The surface this nanobody covers on its target, a SnoaL-like domain-containing protein from Pseudomonadota, consists mainly of two helical stretches that mix charged and hydrophobic side chains, together with neighbouring loops and strands.

Target sequence: MTDAEKQTFVDRFAAAWAAKDGAAFLALWHPEGQLHYPFANRVIRGDEIGMLNDLTKVNAPHLTWSLVGWTTRGEVVVIEWESSNRYGEHLVTWRGVDKLTLRDGRIIEEVVYADTAPLQALRQGKPFDALIQLPN

Starting binder: EVQLVESGGGLVQPGGSLTLSCAASGFTISKYAMAWYRQAPGKKRELVAGISTDGKTYYDDSVKGRFTISRDNAKNSVYLQMNSLRAEDTAVYYCARLKWILADYTYDVWGQGTLVTVSS

The predicted pose of the binder on its target:
Amino acid sequence: MTDAEKQTFVDRFAAAWAAKDGAAFLALWHPEGQLHYPFANRVIRGDEIGMLNDLTKVNAPHLTWSLVGWTTRGEVVVIEWESSNRYGEHLVTWRGVDKLTLRDGRIIEEVVYADTAPLQALRQGKPFDALIQLPN
Amino acid sequence: EVQLVESGGGLVQPGGSLTLSCAASGFTISKYAMAWYRQAPGKKRELVAGISTDGKTYYDDSVKGRFTISRDNAKNSVYLQMNSLRAEDTAVYYCARLKWILADYTYDVWGQGTLVTVSS
């Protein structure tokens, strides 16, 4: 893929997440594609890849996804993103990186790397509005 | 006491049909996405079909066109219609509830499973 074609791919990737559109997201994928998802600690494949986006639309309507930047080498595209969601009175923001390996212009593997500490604190019923601030 | 109980498994000939049922108790399925998974001996548990709260359906490629997932919110039940069964469909079939947690989900309730054997 050319850099222009990769930019179009990244735009489609971001648009699918912004719209929470499972069909649009799944269309980016190779049929044998595998999504390594750290929040679920499992590999996701097939129609379940698009199901995640559709379920986000219903269950997390306030969740946002924003492209921060991207880079590429060969058949690998790395996308940096920022997400936020409202949990009760708290706005929680976290960042992550998707490492995408492409085959025939479609995703054959995605590995998600993300800061899960705020989300783990929330799952445990703990305050999470303070990220670690280093002392002087 | 949240439970999912599968039924309808059994021995069936290749090319045959079965309907699996999953009865939920202790919660209302209308608020949850639901799924069927299967596990053959020596293999990992794999998604067979999923159904969202608004009725969208999702299938593994190996069962598309042969299997149909449905929900009946009034009966608090989920079904899997399995047609044109093949030997490779032999597995224990599990019903599962999807629970959304923050930016993620998990299947937090599983049934005990029902065995489907496809053999002549």

All structures and shifts in binding described here come from computation, not from measurement. Numbering runs sequentially along each chain and follows no antibody scheme. Mutations are always in the binder, and each variant is built on the running best, initially the starting binder.

How would binding shift if the binder took on Y58H and W100N? In CDR2, Y58 lies against target M51 and D54 and hydrogen-bonds to the latter, while W100 in CDR3 rests on target T56 and N59.

Prediction: It would likely weaken greatly. No reliable pose emerges. Shrinking two aromatic side chains may remove important packing, though this variant cannot separate their effects.

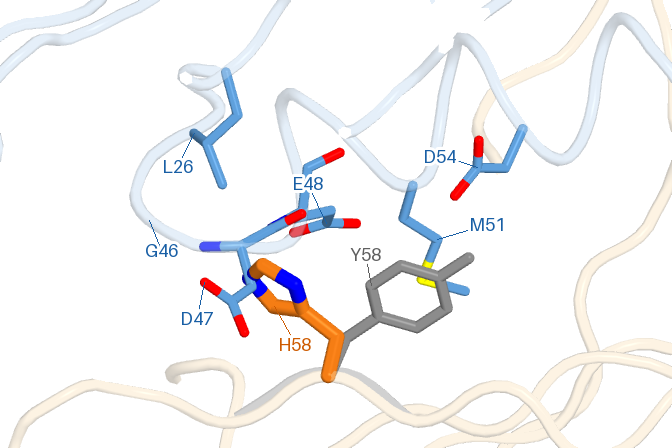
Y58H, laid onto the earlier design's pose near target D47, M51 and D54, with the old side chain gray, the new one orange and target residues blue. Dashes in these pictures mark polar contacts in a single prediction; only those that persist from model to model count as bonds in the text.

Do L102Y and D104Y leave the target bound more firmly than the running best does? In CDR3, L102 contacts target Y87 and L119, and D104 touches target F39 and forms a salt bridge with R123.

Prediction: No, less firmly. The binder's placement becomes uncertain, so crowding and the loss of the charge pair are only possible explanations.

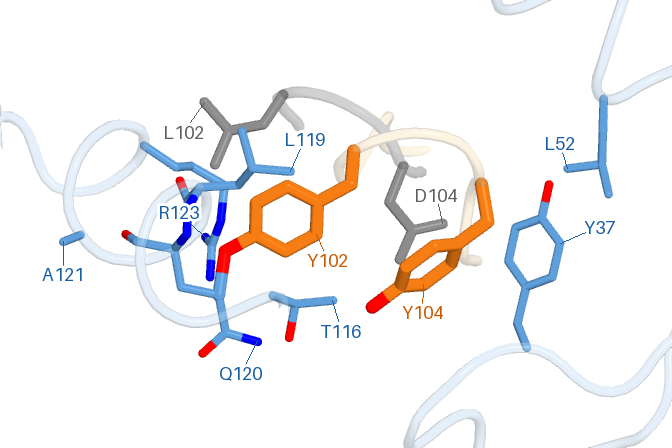
L102Y and D104Y near target Y37, L119 and R123.

So if I introduce I101D, does binding go down? This CDR3 isoleucine leans against target R123.

Prediction: No, it is expected to go up. D101 forms a salt bridge with that arginine, whose positive charge probably suits a carboxylate better than a hydrocarbon. I101D is carried forward.

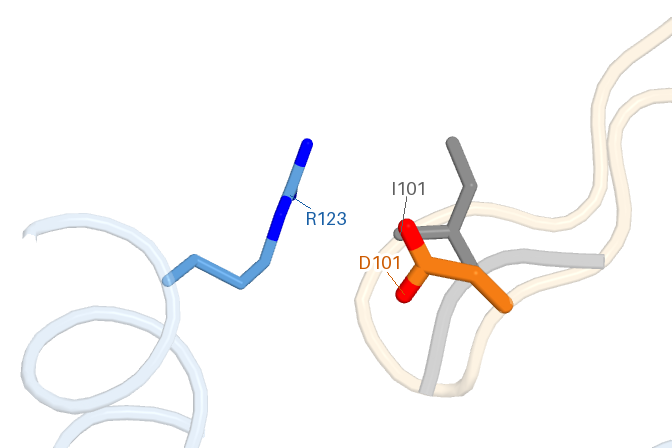
I101D beside target R123.

Would the binder bind better or worse after Y58N? The tyrosine now covers target D47, M51 and D54, keeping its hydrogen bond to D54.

Prediction: Much worse, apparently, and without a dependable pose. Asparagine can form hydrogen bonds, but it probably lacks the reach and flat surface needed along this helix.

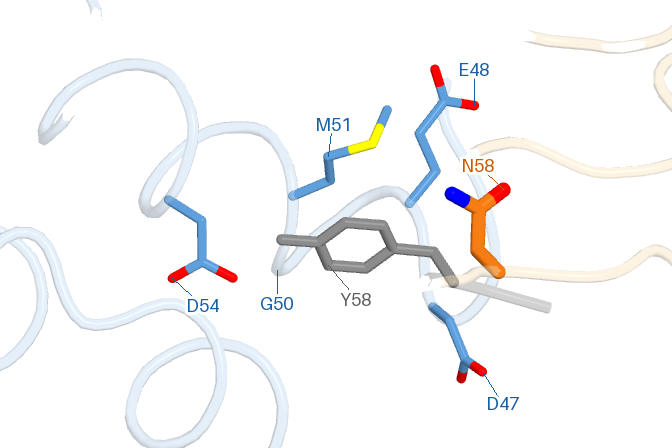
Y58N near target D47, M51 and D54.

Is the A103F variant worse at binding than the running best? A103, in CDR3, currently touches target R123.

Prediction: No, they come out comparable. F103 reaches target Y37, F39, W94, A114 and L119, and binder Y105 gains a hydrogen bond to target E48. However, binder W100 and L102 lose touch with target A60 and N85, respectively. The gains and losses may cancel, and alanine stays.

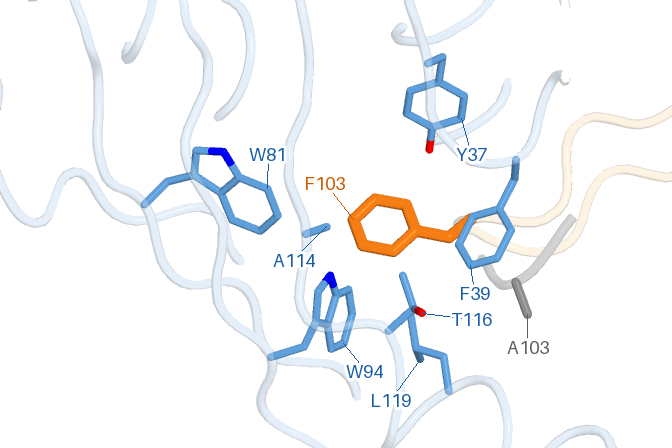
A103F among target Y37, F39, W94 and L119.

Is this a worse binder after D104W and Y105F? D104 pairs with target R123. Its CDR3 neighbour Y105 contacts target Y37, F39, R42, I44 and L52, and shares a backbone hydrogen bond with F39.

Prediction: No, it is computed to bind better. W104 spreads over target Y37, F39, T116 and L119, while F105 settles on target L52 and L55. Binder L102 gains a backbone hydrogen bond to target Y87, and binder A103 meets target W94. Burying hydrophobic surface plausibly outweighs the lost salt bridge, especially as binder D101 still pairs with the arginine. Both mutations are kept.

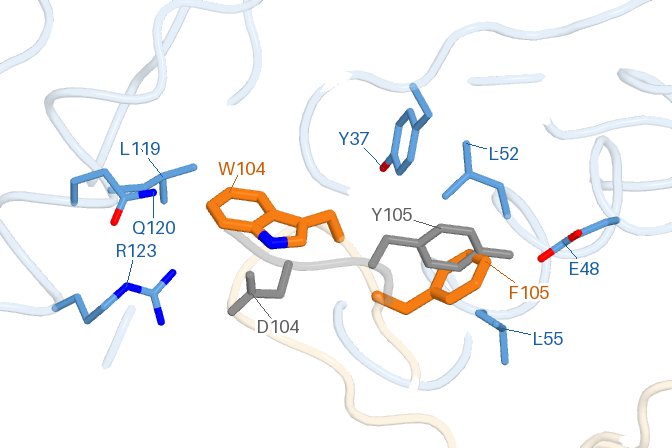
D104W and Y105F near target Y37, L52, L55 and L119.

How would binding shift with L98F, D101K and L102Q, all in CDR3? L98 grazes target M51 and L55, and D101 pairs with target R123. L102 nestles against target Y87, L119 and R123, with its backbone bonded to Y87.

Prediction: It would likely weaken sharply. No trustworthy pose is found. Lysine may repel the arginine and glutamine may be too polar for leucine's place, but no single mutation can be blamed.

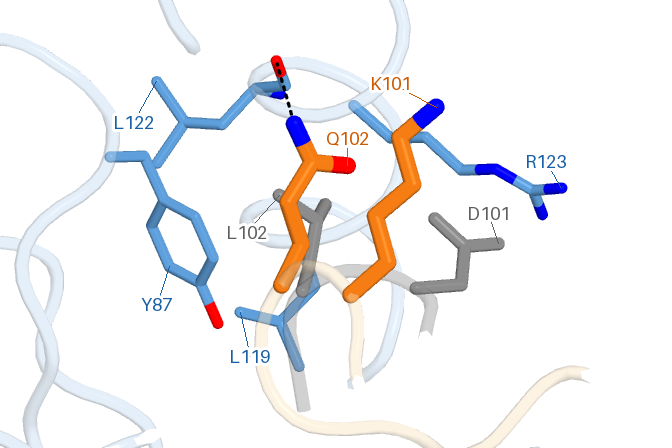
D101K and L102Q near target Y87, L119, L122 and R123.

I'm curious whether L102G, W104D and F105Y leave the target held more firmly. L102 contacts target Y87, L119 and R123; W104 covers target Y37, F39, T116 and L119; and F105 meets target L52 and L55.

Prediction: No, less firmly. G102 only brushes target L63 and Y87, and D104 scarcely reaches target R123. Y105 keeps both leucine contacts and adds hydrogen bonds to target R42 and E48, which seem not to make up for the packing lost at 102 and 104.

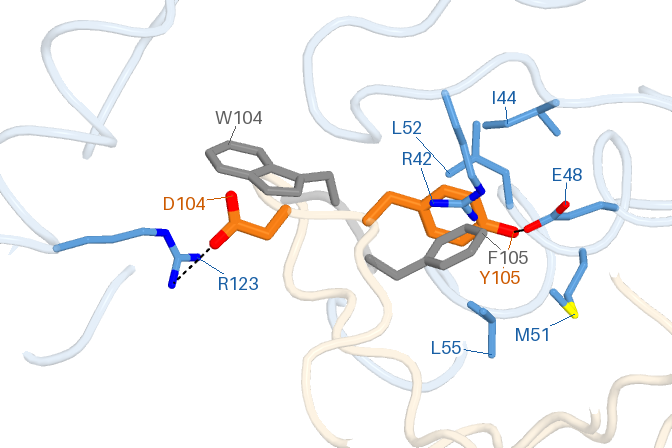
W104D and F105Y near target R42, E48, L52 and R123.

If I introduce W100N alone, does binding go down? The tryptophan lies across target L55, T56, N59 and A60.

Prediction: Yes, modelled binding drops steeply. The pose shifts, and N100 makes a backbone hydrogen bond to target R123. Binder Y58 loses its packing against target D54, and hydrogen bonds to target R42 and Y87 disappear. The large ring probably helps seat the whole binder.

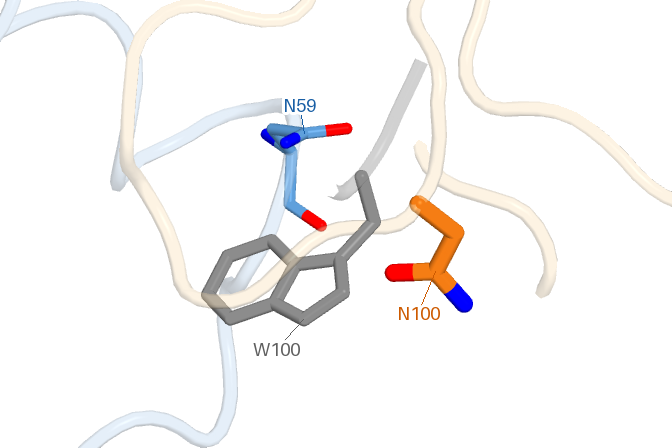
W100N near target N59, with the old binder laid onto the new pose.

Would binding be better or worse after F105K? The phenylalanine sits against target L52 and L55.

Prediction: Far worse, with no convincing placement of the binder. The two leucines probably offer a charged amine nothing in return for the water it would shed.

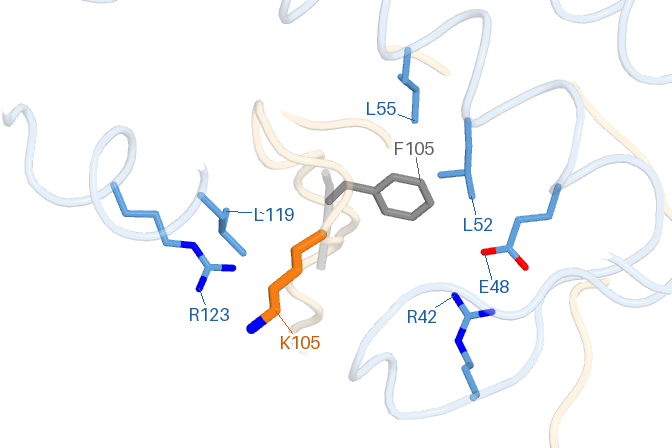
F105K near target E48, L52 and L55.

Is the Y58K variant worse at binding than the running best? Y58 still spans target D47, M51 and D54 and hydrogen-bonds to D54.

Prediction: Yes, much worse, and its pose is unresolved. Lysine might seem suited to two aspartates, but its failure alongside asparagine's suggests that the tyrosine's shape matters more than charge here.

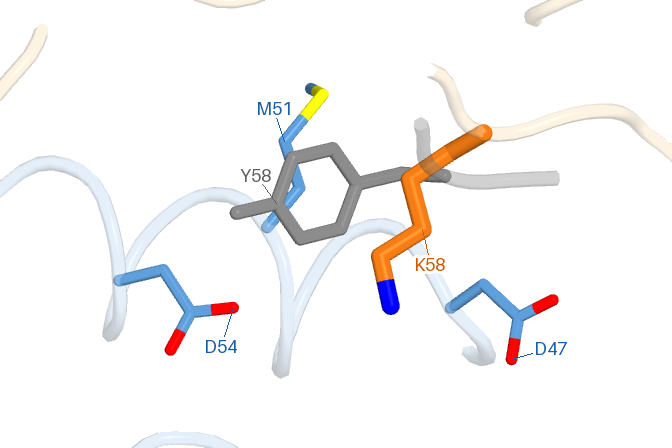
Y58K beside target D47, M51 and D54.

Is this a worse binder after S52I, D101E and F105Y? S52, in CDR2, has no steady partner on the target. D101 pairs with target R123, and F105 touches target L52 and L55.

Prediction: No, it is expected to bind better. I52 fits against target M51, D54 and L55. Y105 contacts target M51, L52 and L55 and hydrogen-bonds to E48, while E101 only skims target R123. Binder W100 and L102 also reach target L52 and L122, respectively. Fuller coverage of the helix may outweigh the lost salt bridge, though the credit cannot be divided. All three are carried forward.

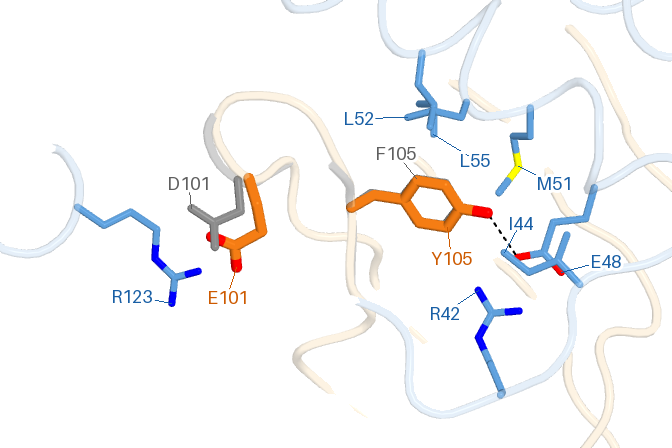
D101E and F105Y near target E48, M51, L52, L55 and R123.

How would binding shift if the binder took on W104I and Y105I? W104 rests on target F39 and L119, while Y105 bonds to target E48 and covers M51, L52 and L55.

Prediction: It would likely weaken a great deal. I104 makes only glancing contact with target A40. I105 keeps target L52 and L55 but loses M51 and the hydrogen bond. Hydrophobicity alone seems insufficient for this pair without the reach of the rings.

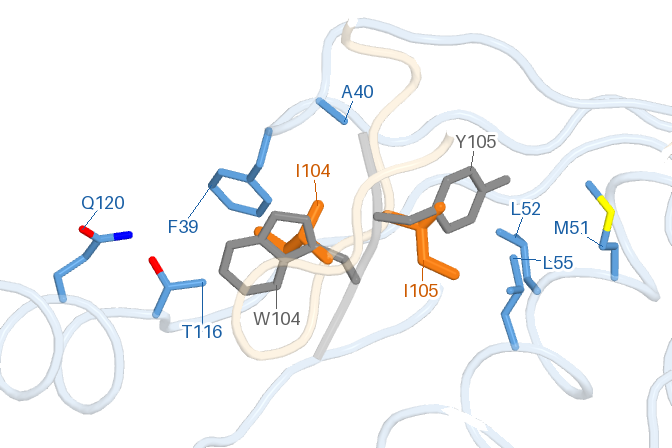
W104I and Y105I near target F39, A40, L52 and L55.

Does W100L leave the target bound more firmly than the running best does? W100 now stretches over target L52, L55, T56 and N59.

Prediction: No, less firmly. Of those partners, L100 retains only N59, and new contacts elsewhere, including a hydrogen bond from binder T53 to target N59, do not compensate. Leucine is probably too small to cover this part of the helix.

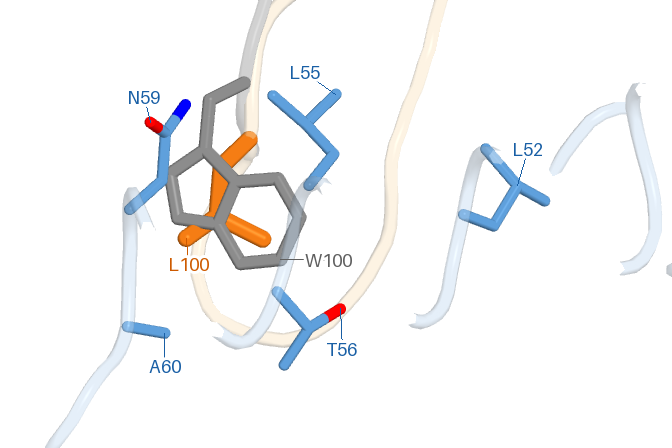
W100L near target L52, L55, T56 and N59.

So if I introduce A33D, I52L and L102F, does binding go down? A33, in CDR1, grazes target L55, and I52 contacts target M51, D54 and L55. L102 sits among target Y87, L119, L122 and R123.

Prediction: Yes, it is expected to drop. D33 still hardly reaches target L55, binder L52 lacks the contact with target D54, and both F102 and W104 lose target L119, although W104 gains target Y37 and L52. A poorer fit, a charge beside a leucine, or both could be responsible.

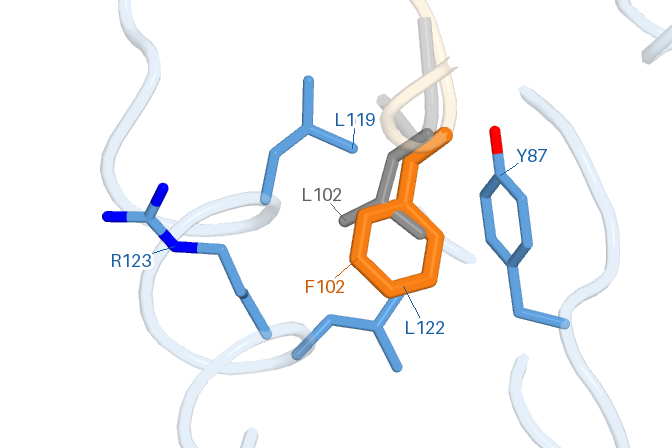
L102F among target Y87, L119, L122 and R123.

The best design overall is the variant that adds S52I, D101E and F105Y. It differs from the start by S52I, I101E and D104W, since position 105 returns to tyrosine. It is predicted to bind far better than the start, with a confidently modelled interface.

Final binder: EVQLVESGGGLVQPGGSLTLSCAASGFTISKYAMAWYRQAPGKKRELVAGIITDGKTYYDDSVKGRFTISRDNAKNSVYLQMNSLRAEDTAVYYCARLKWELAWYTYDVWGQGTLVTVSS

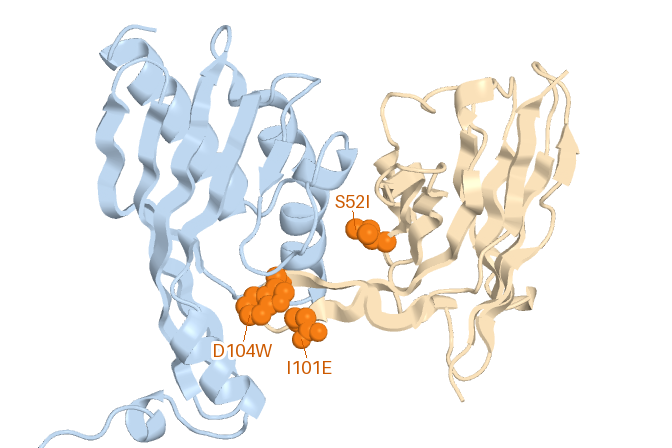
The whole final complex, with the target pale blue, the binder pale orange and the side chains that differ from the start as orange spheres.

What does this target want from a binder? The predictions favor aromatic side chains along the target helix running from D47 to N59. Single mutations make the clearest case for binder Y58 and W100. Position 105 also favors a ring, either phenylalanine or a tyrosine that can bond to target E48.

Combined mutations suggest isoleucine at binder position 52 against the same helix, leucine at 102 between target Y87 and L119, and tryptophan at 104 over target F39 and L119. An acidic residue suits 101, near target R123, although only aspartate shows a clear salt bridge. In the final model, binder K56, D60 and K64 add charge pairs with target D54, R45 and D47, respectively, but no variant tests them.

The predictions argue against shrinking the rings at 58 or 100, placing lysine at 58 or 105, and trading both rings at 104 and 105 for isoleucine. Phenylalanine at 103 brings no expected gain, so touching more of the target is not enough by itself.